Q: The target is a NIPSNAP family protein from Microbacteriaceae, with this sequence: MITIHLRYQIDPEQLDTFTEYGRRWIRLVNRLGGDHHGYFLPAEGDNDEAFALFSFPSLAAYEQYRRAAETDQECIDAYELVRGTGCIVRFERRFQTPLFGDAAVMGEPA

The starting antibody Fv, numbered sequentially along each of its heavy (HC) and light (LC) chains, is: VH: EVQLVESGGGLVQPGGSLRLSCAASGFFSLFSYSHWVRQAPGKGLEWVASIRNSGSSTSYADSVKGRFTISADTSKNTAYLQMNSLRAEDTAVYYCARDNWDGFVTVVIIGAFLYWGQGTLVTVSS VL: DIQMTQSPSSLSASVGDRVTITCRASQSVYYALAWYQQKPGKAPKLLIYSASFLHSGVPSRFSGSRSGTDFTLTISSLQPEDFATYYCQQDRDYIYTFGQGTKVEIK

Predicted starting complex, target first:
């Protein structure tokens, strides 16, 4: 299991555009075999920082997701939503091993 | 490491045409954008055109709209600039440039030109 | 359209001097601003992105800052290899606009 952690620097005047970008990517990552844990938008403190987290079973699965997204029309449309707008100035990507709670040990399917 | 090599520059008459190529080595991402930036002799930098490497999105500076066409061939990892109806004011060194939106780098930089070729000279004169 | 007004157009300084170059946007570009170094006969090289972040391999004597629509590139101690022309660039409106450049000459 690998978790991708994204930290965005965004233009606060374009938060509505970024919010739509996030809504689309939650759906798209899930459709393309991932498990999206959500976008985390500015609330208190800095107004230009946002985060996203999603997971894949392996780095190889993430690589296949990236390849599929490159030719997927909905993914293309999502990237074009923010291209050339200055909405997203930069982002950082880290690949991490998640430590989740063990729901399967509680006798319920996860 | 990404390396970019431009070709296709030369001397051309006003009203003529040229096609520039930007061949890239290394990893090629369809999410990445290829850009053309030009510099007239003794002048500053001017952005010309951009394309998403998949071919799905293009943009142009007003000074070249309707005359220039940017394209990409993903099988050859190459971007092209077709320049028609050339004018003396199009005389410049033409650079290709790229971003780093490849899916694996730690810091993805949006809206900056990270990788540059060495340029190809286009001269438009009678 | 967003205009980028860069100043000064040229300057002369000695090795070891602190050098400051400014770029003013005609309207807000937030932090969507980059700085480039270009030496004669060479392609530009990215120095600073997002107004203040050093690109990989750029010496720490380079720094960038923002105050509203005013952006500053600073070289804390000028070195002989810093003789070049410097450009700012914004990316907010689908149009990548460069400043007109600042030539730094070593006195």
């Amino acid at each position: 299991m690998i978790t991708i952690h994204l930290r965005y620097q965004i233009d606060p005047e374009q938060l509505d555009t970024f919010t739509e970008y996030g809504r689309r990517w939650i759906r798209l990552v899930n459709r393309l075999g991932g498990d999206h844990h959500g976008y985390f938008l500015p609330a208190e403190g800095d107004n230009d920082e946002a985060f996203a987290l999603f997971s894949f079973p392996s780095l190889a699965a993430y690589e296949q997701y990236r390849r599929a997204a490159e030719t997927d029309q909905e993914c293309i449309d999502a990237y074009e939503l923010v291209r050339g707008t200055g909405c997203i100035v930069r982002f950082e990507r880290r690949f991490q091993t998640p430590l989740f709670g063990d729901a399967a040990v509680m006798g319920e399917p996860a | 490491e990404v390396q970019l090599v431009e070709s296709g520059g030369g001397l051309v008459q006003p009203g003529g045409s040229l096609r520039l190529s930007c061949a890239a080595s290394g990893f090629f991402s369809l999410f990445s954008y290829s850009h053309w930036v030009r510099q007239a002799p003794g002048k500053g930098l001017e952005w010309v055109a951009s394309i998403r490497n998949s071919g799905s999105s293009t943009s142009y500076a007003d000074s070249v709209k309707g005359r220039f066409t940017i394209s990409a061939d993903t099988s050859k990892n190459t971007a092209y600039l077709q320049m028609n109806s050339l004018r003396a004011e199009d005389t410049a060194v033409y650079y290709c440039a790229r971003d780093n939106w490849d899916g694996f780098v730690t810091v993805v930089i949006i809206g900056a030109f990270l990788y540059w070729g060495q340029g190809t000279l286009v001269t438009v004169s009678s | 359209d967003i205009q980028m007004t860069q100043s000064p157009s040229s300057l002369s300084a000695s090795v070891g001097d602190r050098v400051t170059i400014t770029c003013r946007a005609s309207q807000s570009v937030y932090y969507a601003l980059a700085w480039y170094q270009q030496k004669p006969g060479k392609a530009p090289k990215l120095l600073i992105y997002s107004a203040s972040f050093l690109h990989s391999g750029v010496p720490s004597r380079f720094s960038g800052s923002r105050s509203g629509t005013d952006f500053t590139l600073t070289i804390s101690s000028l070195q002989p290899e810093d003789f070049a022309t410097y450009y700012c660039q914004q990316d907010r409106d689908y149009i990548y606009t460069f400043g007109q450049g600042t030539k730094v000459e070593i006195k």

A: All the structures and binding outcomes here come from computation, and none from measurement.

Q: What happens with HC F104→I and HC I109→L?

A: HC F104, in CDR-H3, rests against target Y62, E63 and F95, while HC I109 grazes target V89. The variant is a poorer predicted binder and is dropped. It has no reliable modelled position on the target, so contacts cannot explain why.

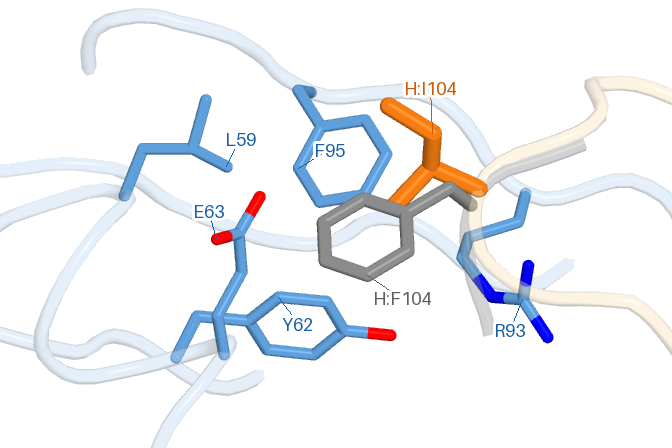
HC F104→I is shown with the old side chain gray, the new one orange, and target residues including Y62, E63 and F95 blue. These views use one predicted model apiece and draw its polar contacts as dashes; the text follows the consensus of the predictions, so the two can differ.

Q: And HC F31→K with LC D93→Y?

A: HC F31, in CDR-H1, lies against target R66, A69, E70 and Y79; LC D93 brushes target G84. Predicted binding is weaker, so the starting design stays. HC K31 hydrogen-bonds to target Y79 and LC Y93 gains a backbone bond to G84, but the lysine sits near positively charged R66. Repulsion may outweigh those gains.

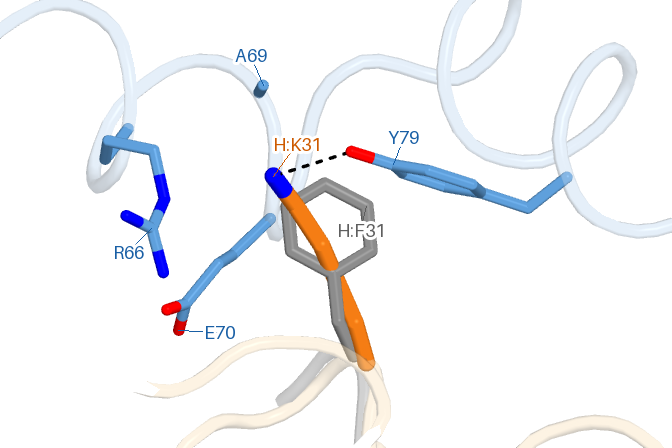
HC F31→K appears beside target R66, A69, E70 and Y79.

Q: What about LC D91→S and LC R92→G, in CDR-L3?

A: LC D91 skims target G84, and LC R92 forms a salt bridge with target D11. The pair is predicted to be tolerated, without benefit, and is not kept. The bridge disappears while another forms between HC R52 and target E80, perhaps compensating.

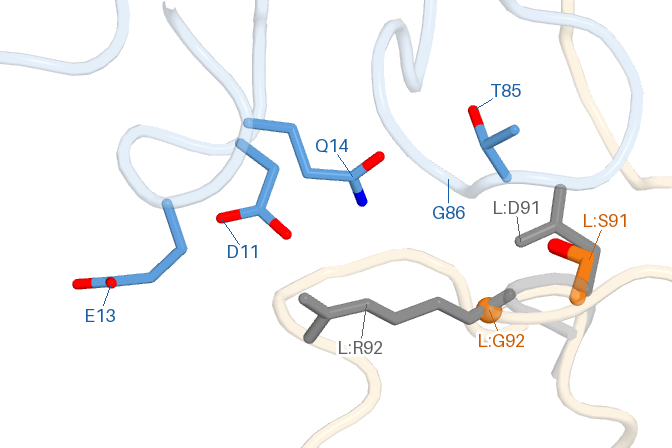
LC R92→G and LC D91→S are drawn with target D11, T85 and G86.

Q: How do HC S29→N and HC Y33→G fare?

A: HC S29 hydrogen-bonds to target E70; HC Y33 bonds to target E80 and R83 and leans on the latter. These substitutions are expected to hurt and are discarded. Both new residues make only glancing contact, and although HC R52 engages E80 and R83, that apparently cannot replace the lost bonds.

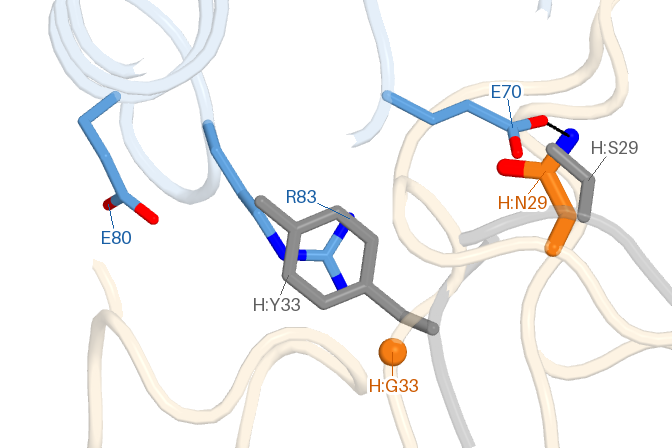
HC Y33→G and HC S29→N appear with target E70, E80 and R83.

Q: What comes of HC L30→Y with LC Y30→E?

A: HC L30 touches target E70. LC Y30, in CDR-L1, covers target I10, D11 and P12 and hydrogen-bonds to D48. Predicted binding is much weaker, and neither substitution is kept. No dependable pose emerges, so repulsion between the glutamate and this acidic patch is only a guess.

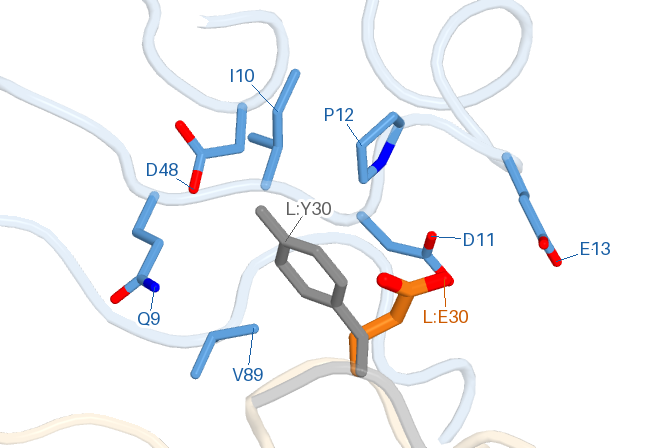
LC Y30→E is overlaid on the earlier design's pose, near target D11, E13 and D48.

Q: And HC G103→Q with HC I110→L?

A: The backbone of HC G103 hydrogen-bonds to target Y62 and R93. HC I110 contacts target I88 and V89, pairing with the V89 backbone. This is a poorer predicted binder, so the starting design remains. Its placement is uncertain, though the loop may need glycine's small size or flexibility.

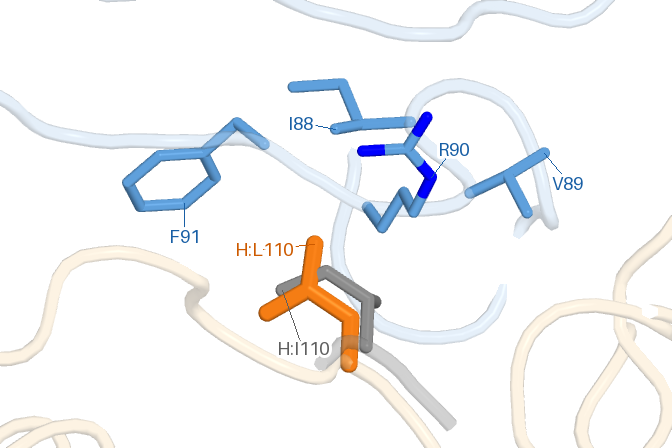
HC I110→L is shown with target I88, V89, R90 and F91.

Q: What if HC I110→L comes with HC F31→L?

A: HC I110 again starts against target I88 and V89, and HC F31 against R66, A69, E70 and Y79. Predicted binding is essentially unchanged, and the variant is not adopted. HC L31 retains only E70, while HC L110 keeps the isoleucine's contacts and adds target R90 and F91. This suggests that HC G103→Q is the previous variant's problem.

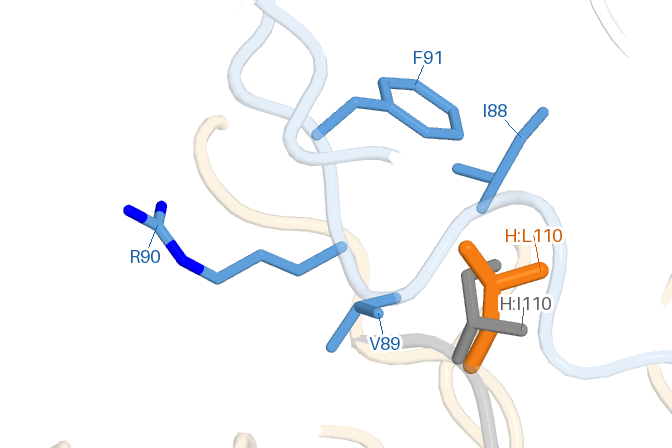
HC I110→L appears alongside target residues I88 to F91.

Q: What do HC F104→W and LC A32→V do?

A: HC F104 sits against target Y62, E63 and F95, and LC A32 just reaches target V89. Together the substitutions are predicted to be advantageous, making this the best design so far. The tryptophan adds target L59, and the valine nestles against G86 and V89. Fuller nonpolar packing at either site could be responsible.

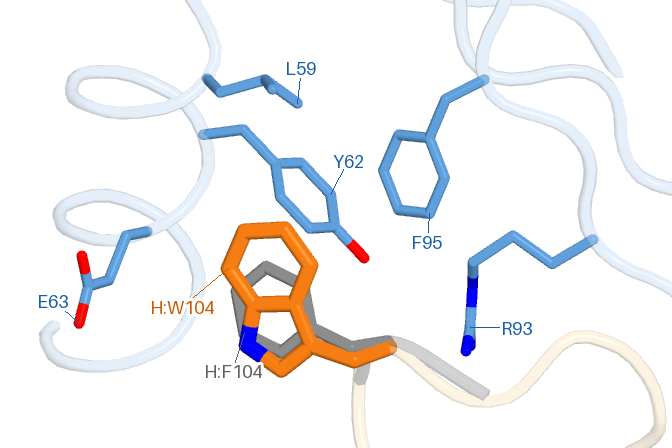
HC F104→W is drawn among target L59, Y62, E63 and F95.

Q: On that design, what about HC G111→N and LC Y30→R?

A: HC G111 has no lasting target contact. LC Y30 lies over target I10, D11, P12, D48 and V89, bonding to D48. Predicted binding is stronger, and both substitutions carry forward. LC R30 forms salt bridges with target D11 and E13, while HC N111 lightly meets the region around target R83. A positive charge plausibly suits this acidic loop, consistent with the glutamate result, though neither substitution is isolated.

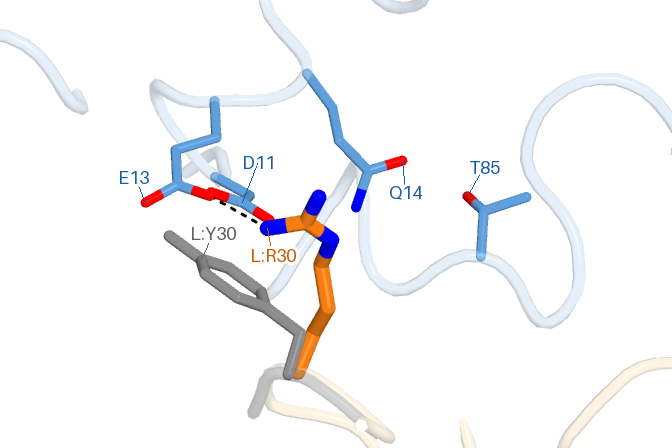
LC Y30→R is shown near target D11 and E13, with the old binder overlaid on the new pose.

Q: And HC F27→G with HC R52→K?

A: HC F27 makes no consistent target contact, and HC R52, in CDR-H2, bridges to target E80. The result is a far poorer predicted binder and is set aside. Lysine keeps the salt bridge, but HC S29 and HC L30 lose their hydrogen bonds to target E70. Possibly the phenylalanine supports the shape of CDR-H1.

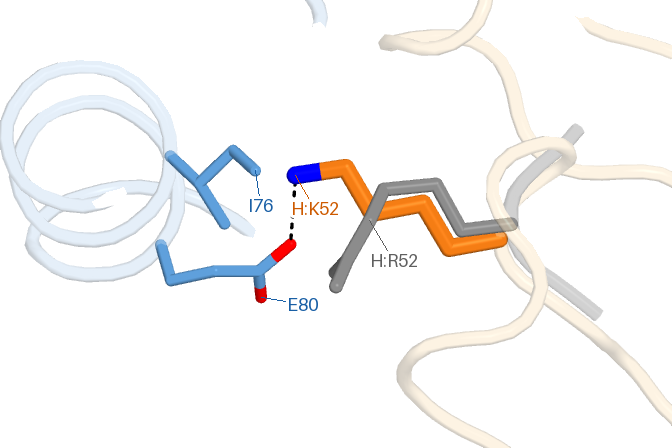
HC R52→K appears with target I76 and E80.

Q: How about HC F31→I and HC D99→E?

A: HC F31 now touches target R66, A69, E70, C75, I76 and Y79, and HC D99 forms a salt bridge with target R83. The pair is expected to help and joins the best design so far. HC I31 keeps E70, I76 and Y79, HC E99 preserves the bridge, and HC W101 reaches target W25. That added packing may contribute, but the contacts offer no clear explanation.

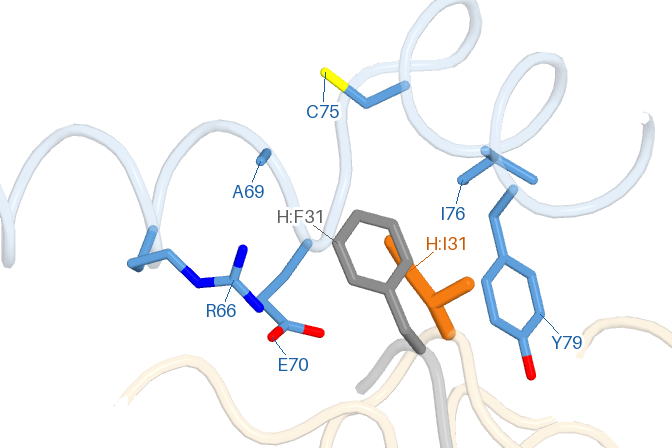
HC F31→I is drawn with target R66, E70, I76 and Y79.

Q: What follows from HC W101→F and HC V108→I?

A: HC W101 presses against target W25, Y79 and F91, and its backbone bonds to R66. HC V108 touches target F91 and pairs with its backbone. Predicted binding is much weaker, so both are dropped. HC F101 holds only Y79, whereas HC I108 retains the valine's contacts and adds R93. The smaller ring probably leaves an aromatic pocket underfilled.

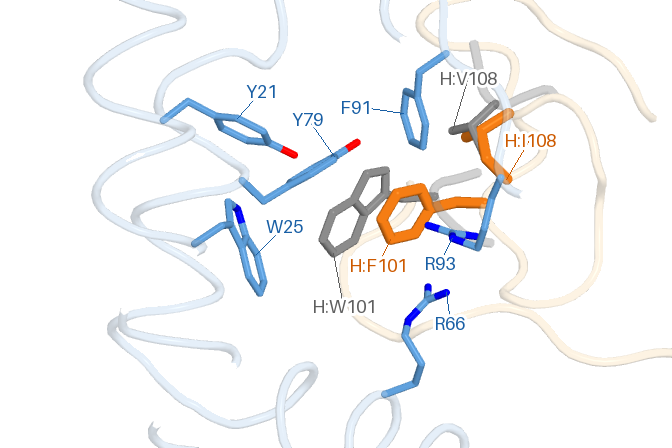
HC W101→F and HC V108→I appear among target W25, Y79, F91 and R93.

Q: And HC E99→P with LC F53→P?

A: HC E99 bridges to target R83, and LC F53, in CDR-L2, rests on target Q9 and V89. The combination is predicted to be damaging and is not kept. LC P53 contacts V89 and R90, but R83 loses its salt bridges to both HC E99 and LC D91. That loss, or proline's constraint on the backbone, may be the cause.

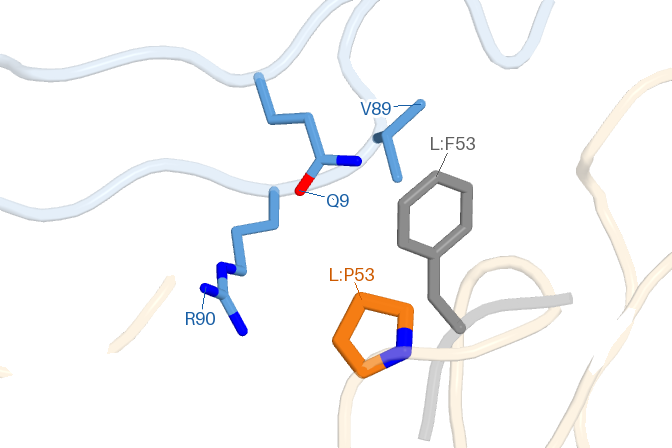
LC F53→P is shown beside target Q9, V89 and R90.

Q: What about HC E99→D, HC W104→F and LC D91→G?

A: HC E99 and LC D91 both pair with target R83, while HC W104 covers target L59, Y62, E63 and F95. This variant is a better predicted binder and becomes the best design so far. The restored HC D99 and HC F104 maintain those contacts. LC G91 gives up its bridge, and HC N111 gains a hydrogen bond to the R83 backbone. The glycine may let neighbouring loops settle, but the substitutions' effects cannot be separated.

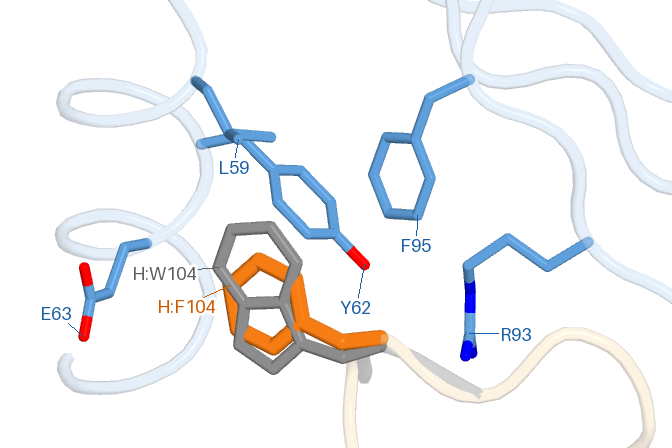
HC W104→F appears with target L59, Y62, E63 and F95.

Q: How do HC N111→V and LC Y49→F turn out?

A: HC N111 bonds to the backbone of target R83; LC Y49, in the framework, lies against target R90 and hydrogen-bonds to it. The pair is expected to hurt greatly and is rejected. Both replacements merely brush the target, and HC W101 loses target R66 and F91. Removing the polar groups seems to cost more than new salt bridges from HC D102 to target R66 and R93 return.

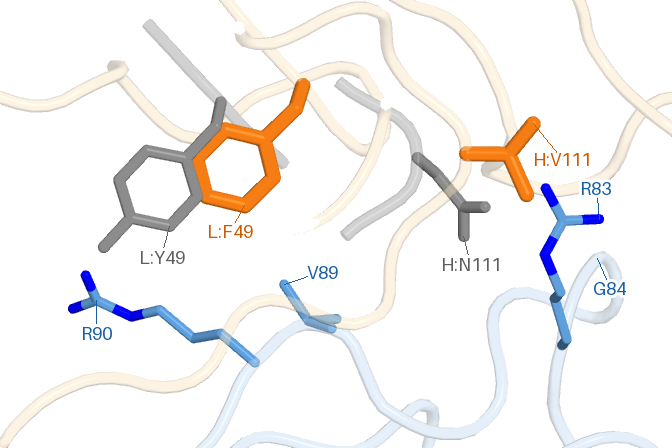
LC Y49→F and HC N111→V are drawn with target R83, G84, V89 and R90.

Q: Which design is best overall?

A: It carries HC F31→I, HC G111→N, LC Y30→R, LC A32→V and LC D91→G. It is a far better predicted binder than the start, with a confidently modelled interface.

Its sequence is: VH: EVQLVESGGGLVQPGGSLRLSCAASGFFSLISYSHWVRQAPGKGLEWVASIRNSGSSTSYADSVKGRFTISADTSKNTAYLQMNSLRAEDTAVYYCARDNWDGFVTVVIINAFLYWGQGTLVTVSS VL: DIQMTQSPSSLSASVGDRVTITCRASQSVRYVLAWYQQKPGKAPKLLIYSASFLHSGVPSRFSGSRSGTDFTLTISSLQPEDFATYYCQQGRDYIYTFGQGTKVEIK

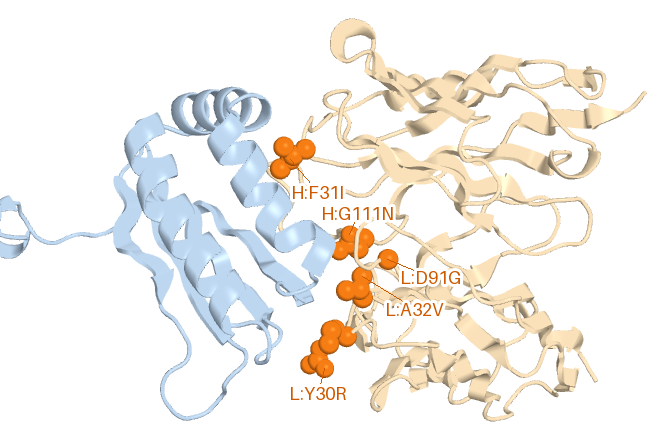
The whole final complex shows the target pale blue, the binder pale orange, and side chains differing from the start as orange spheres.

Q: What does this target want from a binder?

A: The predictions favor a CDR-H3 whose backbone pairs with the target strand at F91 and R93, through HC V108 and HC T106. Around it they favor tryptophan at HC 101 against target Y79 and F91, glycine at HC 103, and an aromatic ring at HC 104 against target Y62 and F95. HC 31 appears to suit a nonpolar side chain, which need not be aromatic.

They also favor matched charges: arginine at LC 30 for target D11 and E13, an acid at HC 99 for target R83, and HC R52 for target E80. Hydrogen bonds complete the interface, from HC S29, HC Y33, HC N111 and LC Y49 to target E70, E80, R83 and R90 respectively.

Because the substitutions come in groups, these preferences are inferences. With that caution, the predictions argue against lysine at HC 31, glutamate at LC 30, a smaller ring at HC 101, prolines at HC 99 and LC 53, and stripping away those hydrogen-bonding groups. They also favor keeping HC F27, which may matter without steadily touching the target.